# Side-chain swaps in a minibinder for a Shewanella DUF2750 protein

The target was a DUF2750 domain-containing protein from Shewanella: MSKSPKDASKMTPEARYDYFIEQAKEHKTLWTLQDNDGCVMLTTEEEDCIPMWPSEEAAKLWAVDDWKDCTTLSIPLVEWLERWVPGMQDDDLFVAVFPVQEDLGVVIEPYEVEQRLAPKQRH

The starting design was a 63-residue minibinder: PSFLEIFREIKRQLLEIENLESGTYYFPVRLRDGTILRYRVNVRVVEKPSGRRNIYIKLIRLN

This is the structural model for those sequences.
């Protein structure tokens, strides 16, 4: 049995990334947050990111204070791979994987997440 | 302009502030047709042990 989202939120960024990949493959869905203006974006000095979570519960755990009124958005895995990955790459956006409170988690290019979710087959 | 463009413009202005601190900031954004969008920007700056900074920005459109 996999960990609950609350228990997983206490893991290291790298372990949360592994958990995120496992859950996205199992449930065929990724989650993010949005408000009336669009998707929530987070940043470092160098990277602009869209946060992604493995479940609605995980996203809601993060959605406190200034983000408490955001709504969850589920994204089918196929749509994420076919539309979000190319779109985010074109816009120079990174993925912040399973942020918790003040920890963005692994910040990584969408194409690299795609590689873990849907690796190319050998010919 | 798209929301991403507004986000990036506000980020650019924030990063020009010397010793940026957590707090509330107000930025007008002027559109090409002369319309002024007004944003309250809640900023939280978290410095990690590595020395890098995570910057959490919530844009709240006032008009």

The site centred on a target strand carrying Met41, Leu42 and Thr43. Around it lay acidic residues, including Asp35, Glu45 and Asp48, and the hydrophobic side chains of Trp62, Trp67 and Leu104. The binder's first helix rested Phe3, Leu4 and Phe7 against the target's Met41, while its third strand made a backbone hydrogen bond with the target's Thr43.

All structures and binding outcomes here were predicted by computer, and none was measured. Each mutant was compared with its parent, the best design up to that point.

Mutant 1. Glutamine in place of Phe7 in the binder's first helix, with tyrosine in place of Arg53 in its third strand, was predicted to impair binding severely. Phe7 had packed against the target's Met41 and Thr43, whereas glutamine reached only Met41. Tyr53 traded a salt bridge to the target's Glu45 for a backbone hydrogen bond. Either the reduced hydrophobic packing or the missing charge could have been responsible, and neither swap was kept.

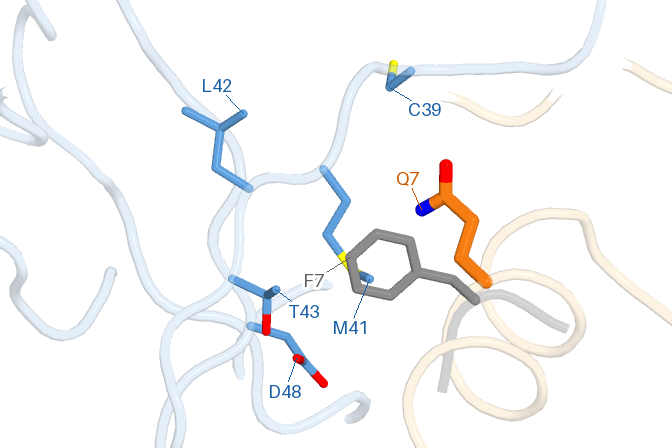
Glutamine (orange) in place of binder Phe7 (gray), with target residues including Met41, Thr43 and Asp48 in blue. In every panel, a dashed line is a polar contact in that particular model; a bond that most other predictions lack is treated as absent in the text.

Mutant 2. Two swaps in the binder's helix, tyrosine in place of Phe3 and tryptophan in place of Phe7, were predicted to improve binding. Tyr3 kept the target's Asp37 and Met41 as neighbours and added Gly38. Trp7 stayed on the target's Met41 and exchanged Thr43 for Leu42 and Asp48. The larger aromatics probably covered the strand more fully, though this mutant could not separate their contributions. It became the parent.

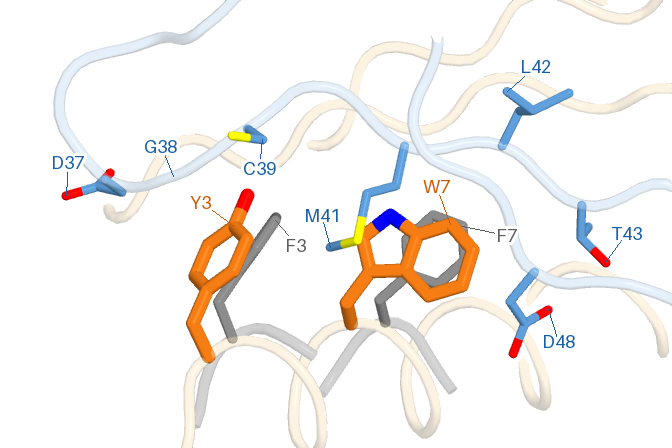
Tyrosine and tryptophan in place of binder Phe3 and Phe7, beside target Asp37, Gly38, Met41, Leu42 and Asp48.

Mutant 3. Alanine in place of Asn54, in the binder's third strand, was predicted to boost binding. Both side chains lay against the target's Leu104, so the contacts offered no direct explanation. A methyl group may have suited a leucine neighbour better than an amide, which gives up hydrogen bonds to water when buried. Ala54 was carried forward.

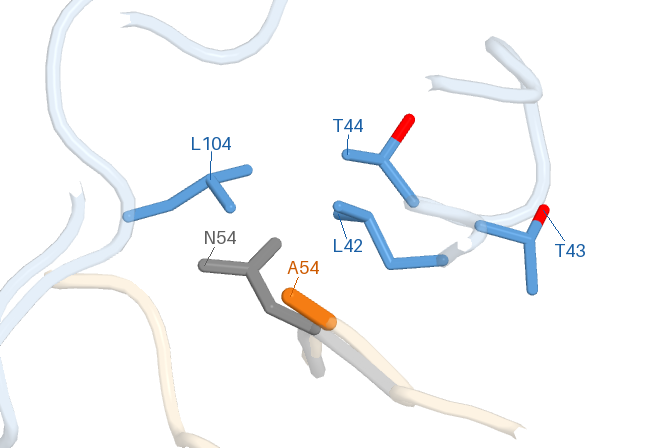
Alanine in place of binder Asn54, near target Leu42, Thr43, Thr44 and Leu104.

Mutant 4. The binder received proline in place of Leu4, asparagine in place of Lys11 and arginine in place of Asn42, which together were predicted to diminish binding sharply. The mutant could not be placed reliably on the target. In the parent, Leu4 had touched the target's Met41, Asp91 and Leu93, Lys11 had paired with its Asp48, and Asn42 had met its Asp66 and Trp67. Losing both helix packing and a salt bridge was a plausible cause.

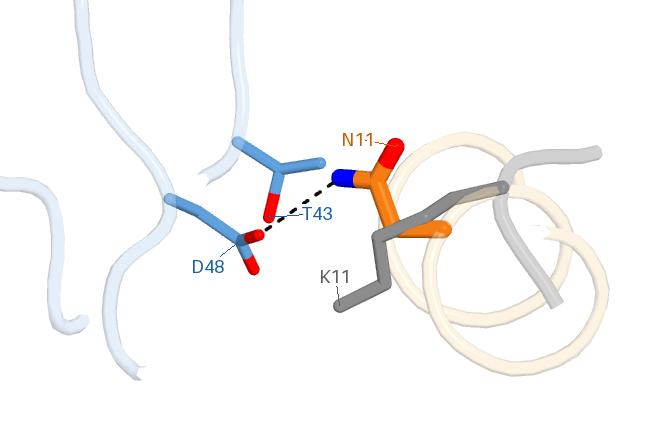
Asparagine in place of binder Lys11, with target Thr43 and Asp48.

Mutant 5. Proline in place of Tyr56, in the binder's third strand, was predicted to impair binding greatly. Proline still touched the target's Trp62 and Trp67 but lost Leu42, and the backbone hydrogen bond between binder Ile57 and target Met41 disappeared. Proline lacks an amide hydrogen and constrains the backbone, so it probably disturbed strand pairing as well as removing an aromatic ring.

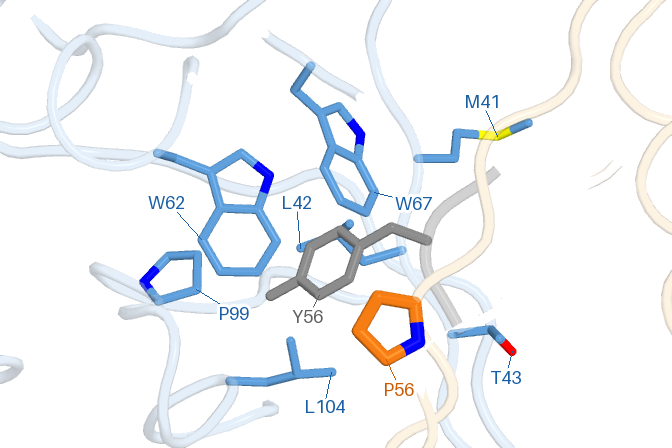
Proline in place of binder Tyr56, among target Met41, Leu42, Trp62 and Trp67.

Mutant 6. Putting tyrosine in place of the binder's Trp7 was predicted to diminish binding substantially. The new ring reached the target's Met41 and Asp48 but not Leu42, and binder Ile57 again lost its backbone bond. New hydrogen bonds from binder Lys11 to target Thr43 and Thr44 did not compensate. Being aromatic was apparently not enough here.

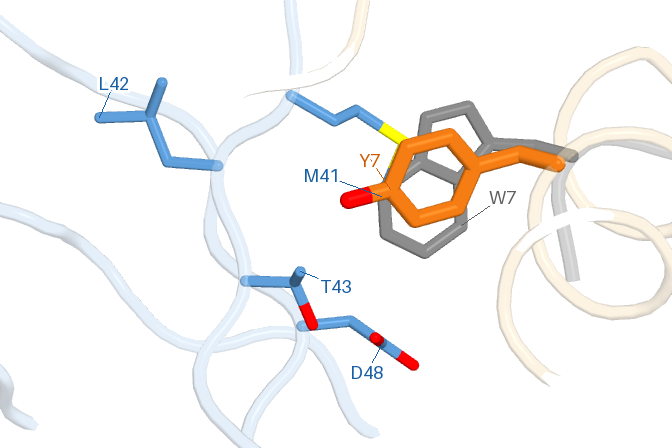
Tyrosine in place of binder Trp7, against target Met41, Leu42, Thr43 and Asp48.

Mutant 7. Three swaps in the binder's strands, asparagine in place of Arg44, alanine in place of Ile55 and valine in place of Ile60, were predicted to impair binding heavily. Arg44 had hydrogen-bonded to the target's Gln101 and the backbone of Trp62 and Val64, while the shorter asparagine kept only the packing against Trp67. Ala55 preserved the backbone bond to target Thr43, and position 60 remained peripheral. Lost reach at position 44 was a likely contributor, though it was not tested alone.

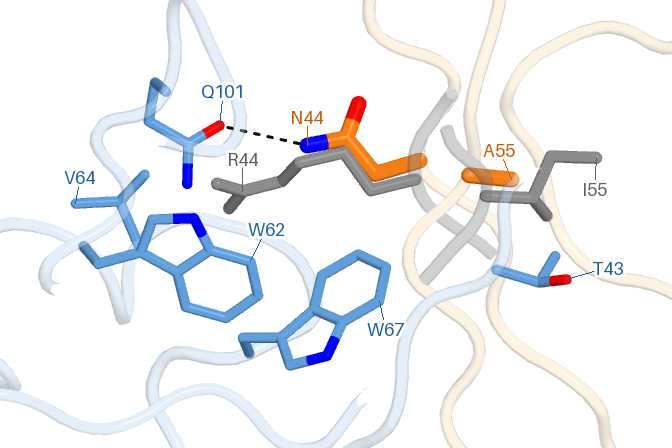
Asparagine and alanine in place of binder Arg44 and Ile55, with target Thr43, Trp62, Val64, Trp67 and Gln101.

Mutant 8. Histidine in place of the binder's Lys11 and methionine in place of its Ile55 were predicted to diminish binding drastically. No dependable arrangement of the complex emerged. Histidine, shorter than lysine and mostly neutral, would be a poor salt-bridge partner for the target's Asp48, and methionine favors strands less than isoleucine does. Either might have mattered.

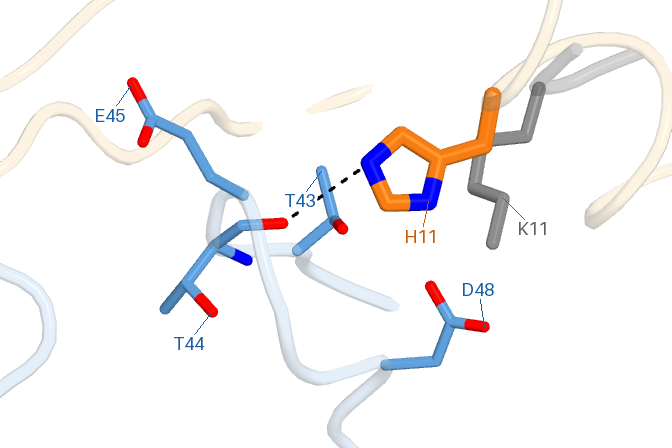
Histidine in place of binder Lys11, near target Thr43, Thr44, Glu45 and Asp48.

Mutant 9. A single helix swap, asparagine in place of the binder's Trp7, was predicted to impair binding severely. Of the target's Met41, Leu42 and Asp48, asparagine touched only the first. Binder Tyr3 and Ile57 also lost their contacts with target Met41, suggesting that a small polar residue here loosened the surrounding interface.

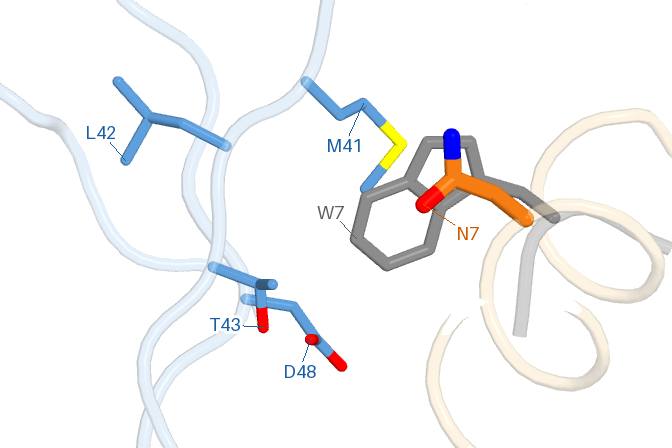
Asparagine in place of binder Trp7, beside target Met41, Leu42, Thr43 and Asp48.

Mutant 10. Phenylalanine in place of the binder's Trp7, a return to the starting residue, was predicted to diminish binding greatly. It touched the same target residues, Met41, Leu42 and Asp48, so the contacts did not explain the drop. With tyrosine and asparagine also faring poorly, the broad double ring of tryptophan seemed to fill this spot better than smaller side chains could.

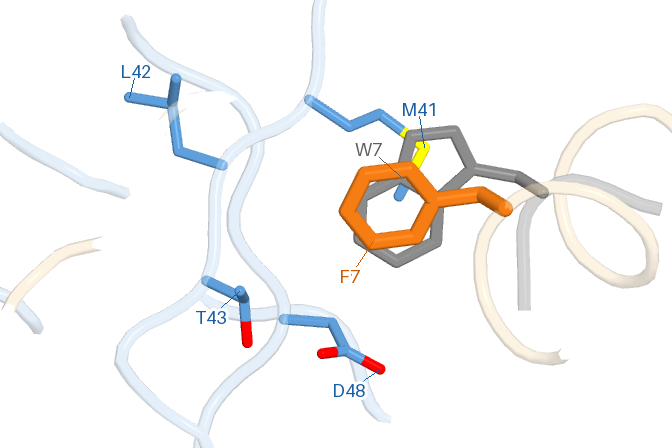
Phenylalanine in place of binder Trp7, with target Met41, Leu42, Thr43 and Asp48.

Mutant 11. Across the binder's strands, valine in place of Phe27, arginine in place of Lys48 and arginine in place of Lys58 were predicted to improve binding. Position 27 made no lasting contact, and Arg48 only grazed the target. Arg58 kept lysine's packing and its salt bridge to target Asp69, adding another to Asp35 and a hydrogen bond to the Asp66 backbone. Arginine's ability to engage several oxygens at once offered a likely explanation, though no mutant isolated it. All three swaps entered the parent.

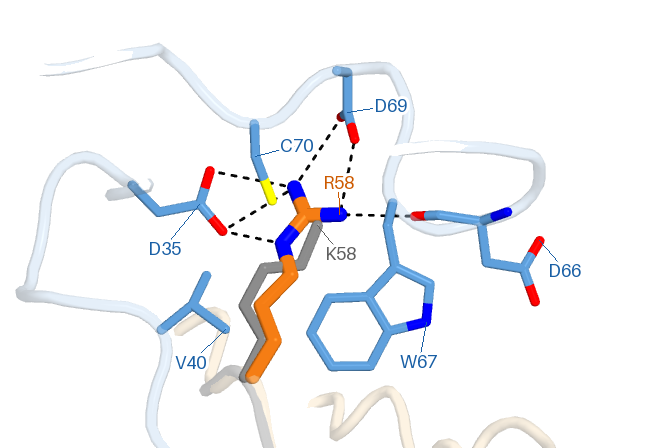
Arginine in place of binder Lys58, among target Asp35, Asp66, Trp67, Asp69 and Cys70.

Mutant 12. Introducing proline in place of the binder's Arg58 was predicted to impair binding sharply. The salt bridges to target Asp35 and Asp69 vanished along with the bond to Asp66, leaving only packing against Val40 and Trp67. The acidic patch had lost its positive partner, and proline may also have strained the strand.

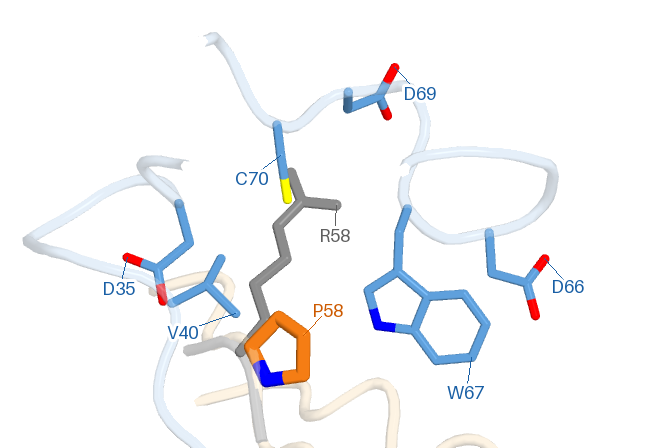
Proline in place of binder Arg58, near target Asp35, Val40, Trp67 and Asp69.

Mutant 13. This binder carried lysine in place of Tyr3, tyrosine in place of Arg52 and histidine in place of Ile55, a set predicted to diminish binding steeply. Lys3 gained a salt bridge to target Asp35 but left Gly38. Tyr52 gave up the salt bridge to target Glu46 for contact with Thr44, while His55 maintained the strand pairing. The new polar contacts apparently did not make up for what the three swaps removed.

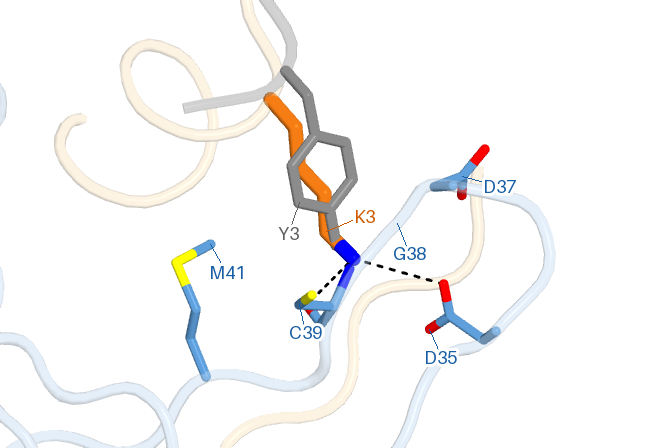
Lysine in place of binder Tyr3, with target Asp35, Asp37, Gly38, Cys39 and Met41.

Mutant 14. Threonine in place of the binder's Ala54 was predicted to leave binding essentially unchanged. It kept the contact with target Leu104 and added Leu42, without evident benefit. The position seemed to have room for a small branched side chain, and the parent retained alanine.

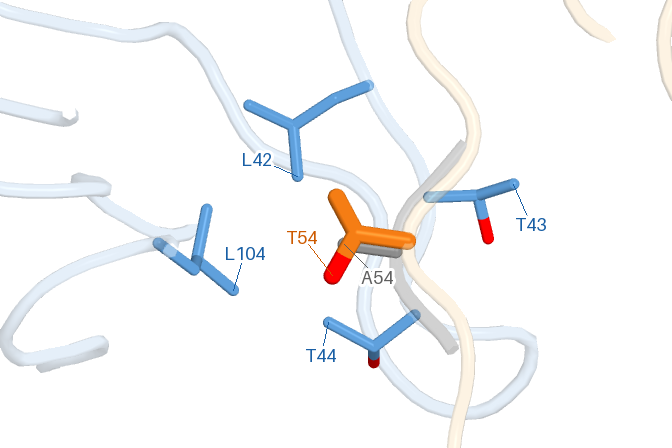
Threonine in place of binder Ala54, beside target Leu42, Thr43, Thr44 and Leu104.

Mutant 15. Serine in place of Tyr3, tryptophan in place of Arg48 and isoleucine in place of Tyr56 on the binder were together predicted to impair binding greatly. Ser3 merely brushed target Asp37, abandoning Gly38, Cys39 and Met41. Ile56 kept tyrosine's packing partners, and Trp48 settled against target Thr44, Asp103, Leu104 and Val107. The clearest loss was at position 3, although the other swaps may have shared the blame.

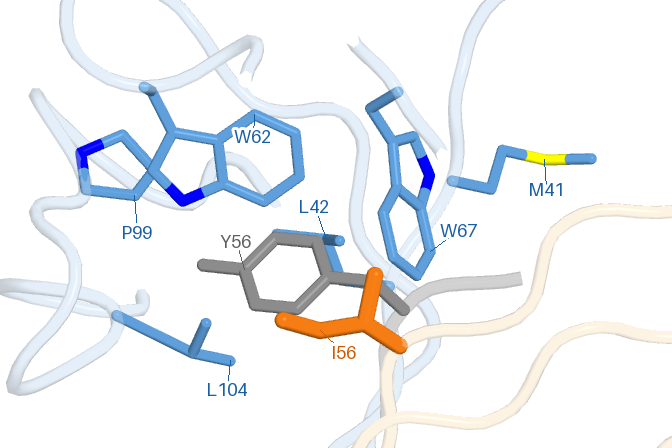
Isoleucine in place of binder Tyr56, among target Leu42, Trp62, Trp67 and Leu104.

Mutant 16. Three binder swaps, arginine in place of Tyr3 and phenylalanine in place of both Trp7 and Arg44, were predicted to diminish binding severely. Arg3 kept tyrosine's contacts and added a salt bridge to target Asp35. Phe44 could not hydrogen-bond to target Gln101, and binder Ile57 lost its backbone bond. Phe7 kept tryptophan's neighbours, but it had been costly alone in mutant 10 and may have been so again.

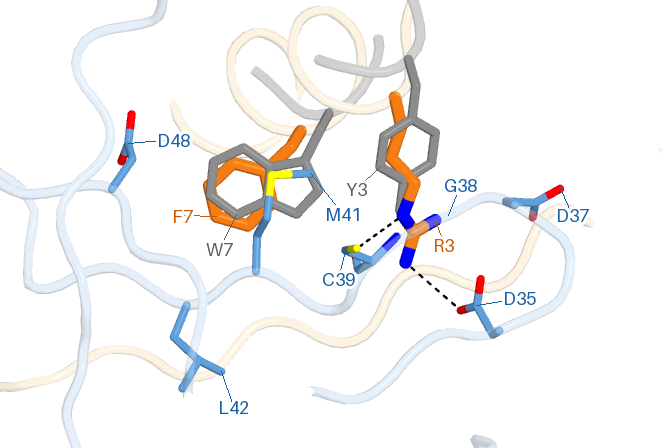
Arginine and phenylalanine in place of binder Tyr3 and Trp7, with target Asp35, Asp37, Met41, Leu42 and Asp48.

Mutant 17. Glutamine in place of the binder's Tyr3, paired with asparagine in place of its Tyr56, was predicted to impair binding. Gln3 held on to target Asp37 alone. Asn56 still met target Leu42, Trp62 and Trp67, but the adjacent backbone bond to Met41 was gone. The amides probably offered less packing surface than the rings they replaced.

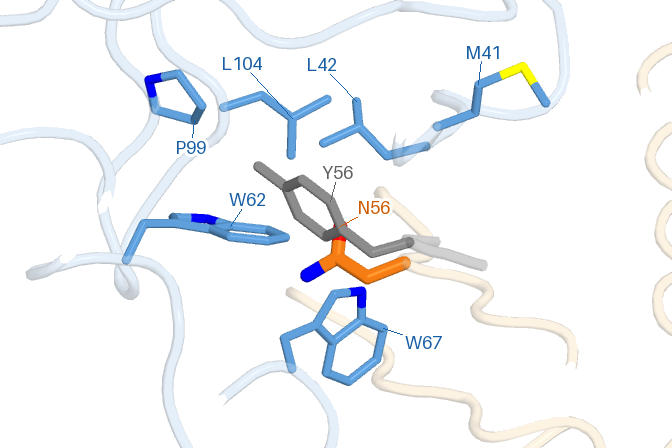
Asparagine in place of binder Tyr56, near target Met41, Leu42, Trp62 and Trp67.

Mutant 18. Giving the binder glutamate in place of Tyr3, serine in place of Lys11 and methionine in place of Ile57 was predicted to diminish binding. Glu3 scarcely reached target Asp37, perhaps because like charges repel, and Ser11 could not form the salt bridge to target Asp48. Met57 preserved the backbone bond to target Met41, so the visible losses lay in the helix.

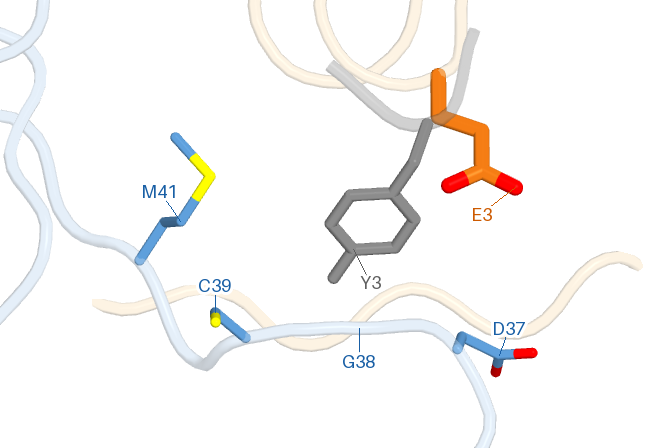
Glutamate in place of binder Tyr3, beside target Asp37, Gly38, Cys39 and Met41.

Mutant 19. With lysine in place of Arg44 in the binder's second strand, predicted binding stayed about level. Lysine reproduced both the packing against target Trp67 and the hydrogen bond to Gln101, suggesting that either long, positively charged side chain could serve. The parent kept arginine.

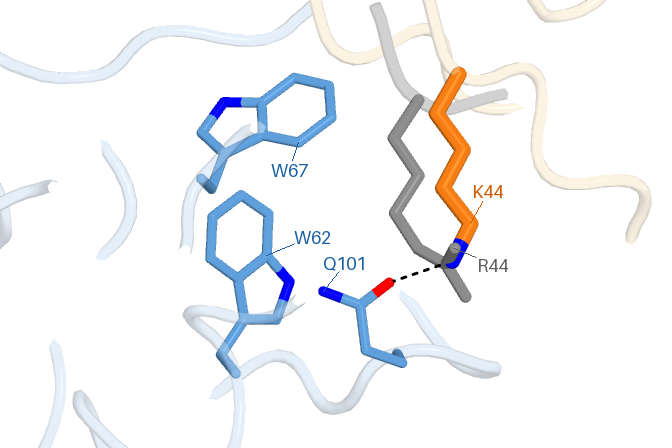
Lysine in place of binder Arg44, with target Trp62, Trp67 and Gln101.

The best design overall was mutant 11: PSYLEIWREIKRQLLEIENLESGTYYVPVRLRDGTILRYRVNVRVVERPSGRRAIYIRLIRLN

It differed from the start at Tyr3, Trp7, Val27, Arg48, Ala54 and Arg58. Together these swaps were predicted to improve binding greatly, and the interface was modelled with confidence.

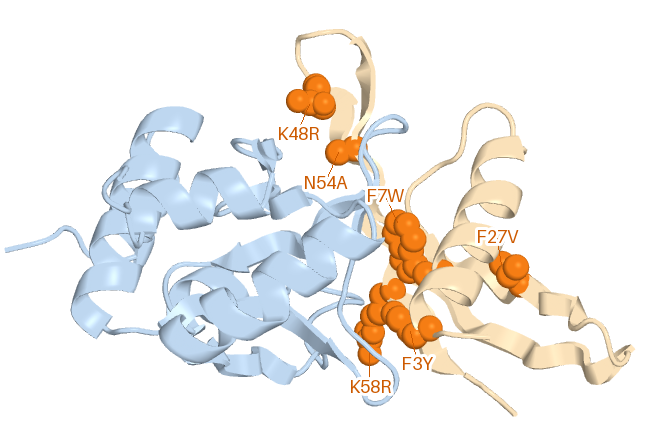
The final complex, with the target in pale blue, the binder in pale orange and the side chains that differ from the start as orange spheres.

On the binder's helix, the predictions favored large aromatics over the target's Met41. Tryptophan at position 7 had the strongest support, since phenylalanine, tyrosine and asparagine each fell far short on their own. Tyrosine at position 3 combined packing with a hydrogen bond to the target's Cys39 backbone, and every mutant that replaced it did worse, though always with other swaps present. Binder Leu4 added hydrophobic packing, while Arg8 and Lys11 paired with the target's Asp48.

On the strands, the predictions favored backbone pairing from binder positions 55 and 57 to target Thr43 and Met41, with binder Tyr56 against target Leu42, Trp62 and Trp67. A small residue, alanine or threonine, suited position 54. Long basic side chains completed the binder's interface: arginine at 58 between target Asp35 and Asp69, arginines at 52 and 53 facing target Glu46 and Glu45, and arginine or lysine at 44 reaching target Gln101. The predictions argued most clearly against proline at binder positions 56 and 58 or a smaller side chain at 7, and more tentatively against giving up the ring at 3 or the positive charge at 11.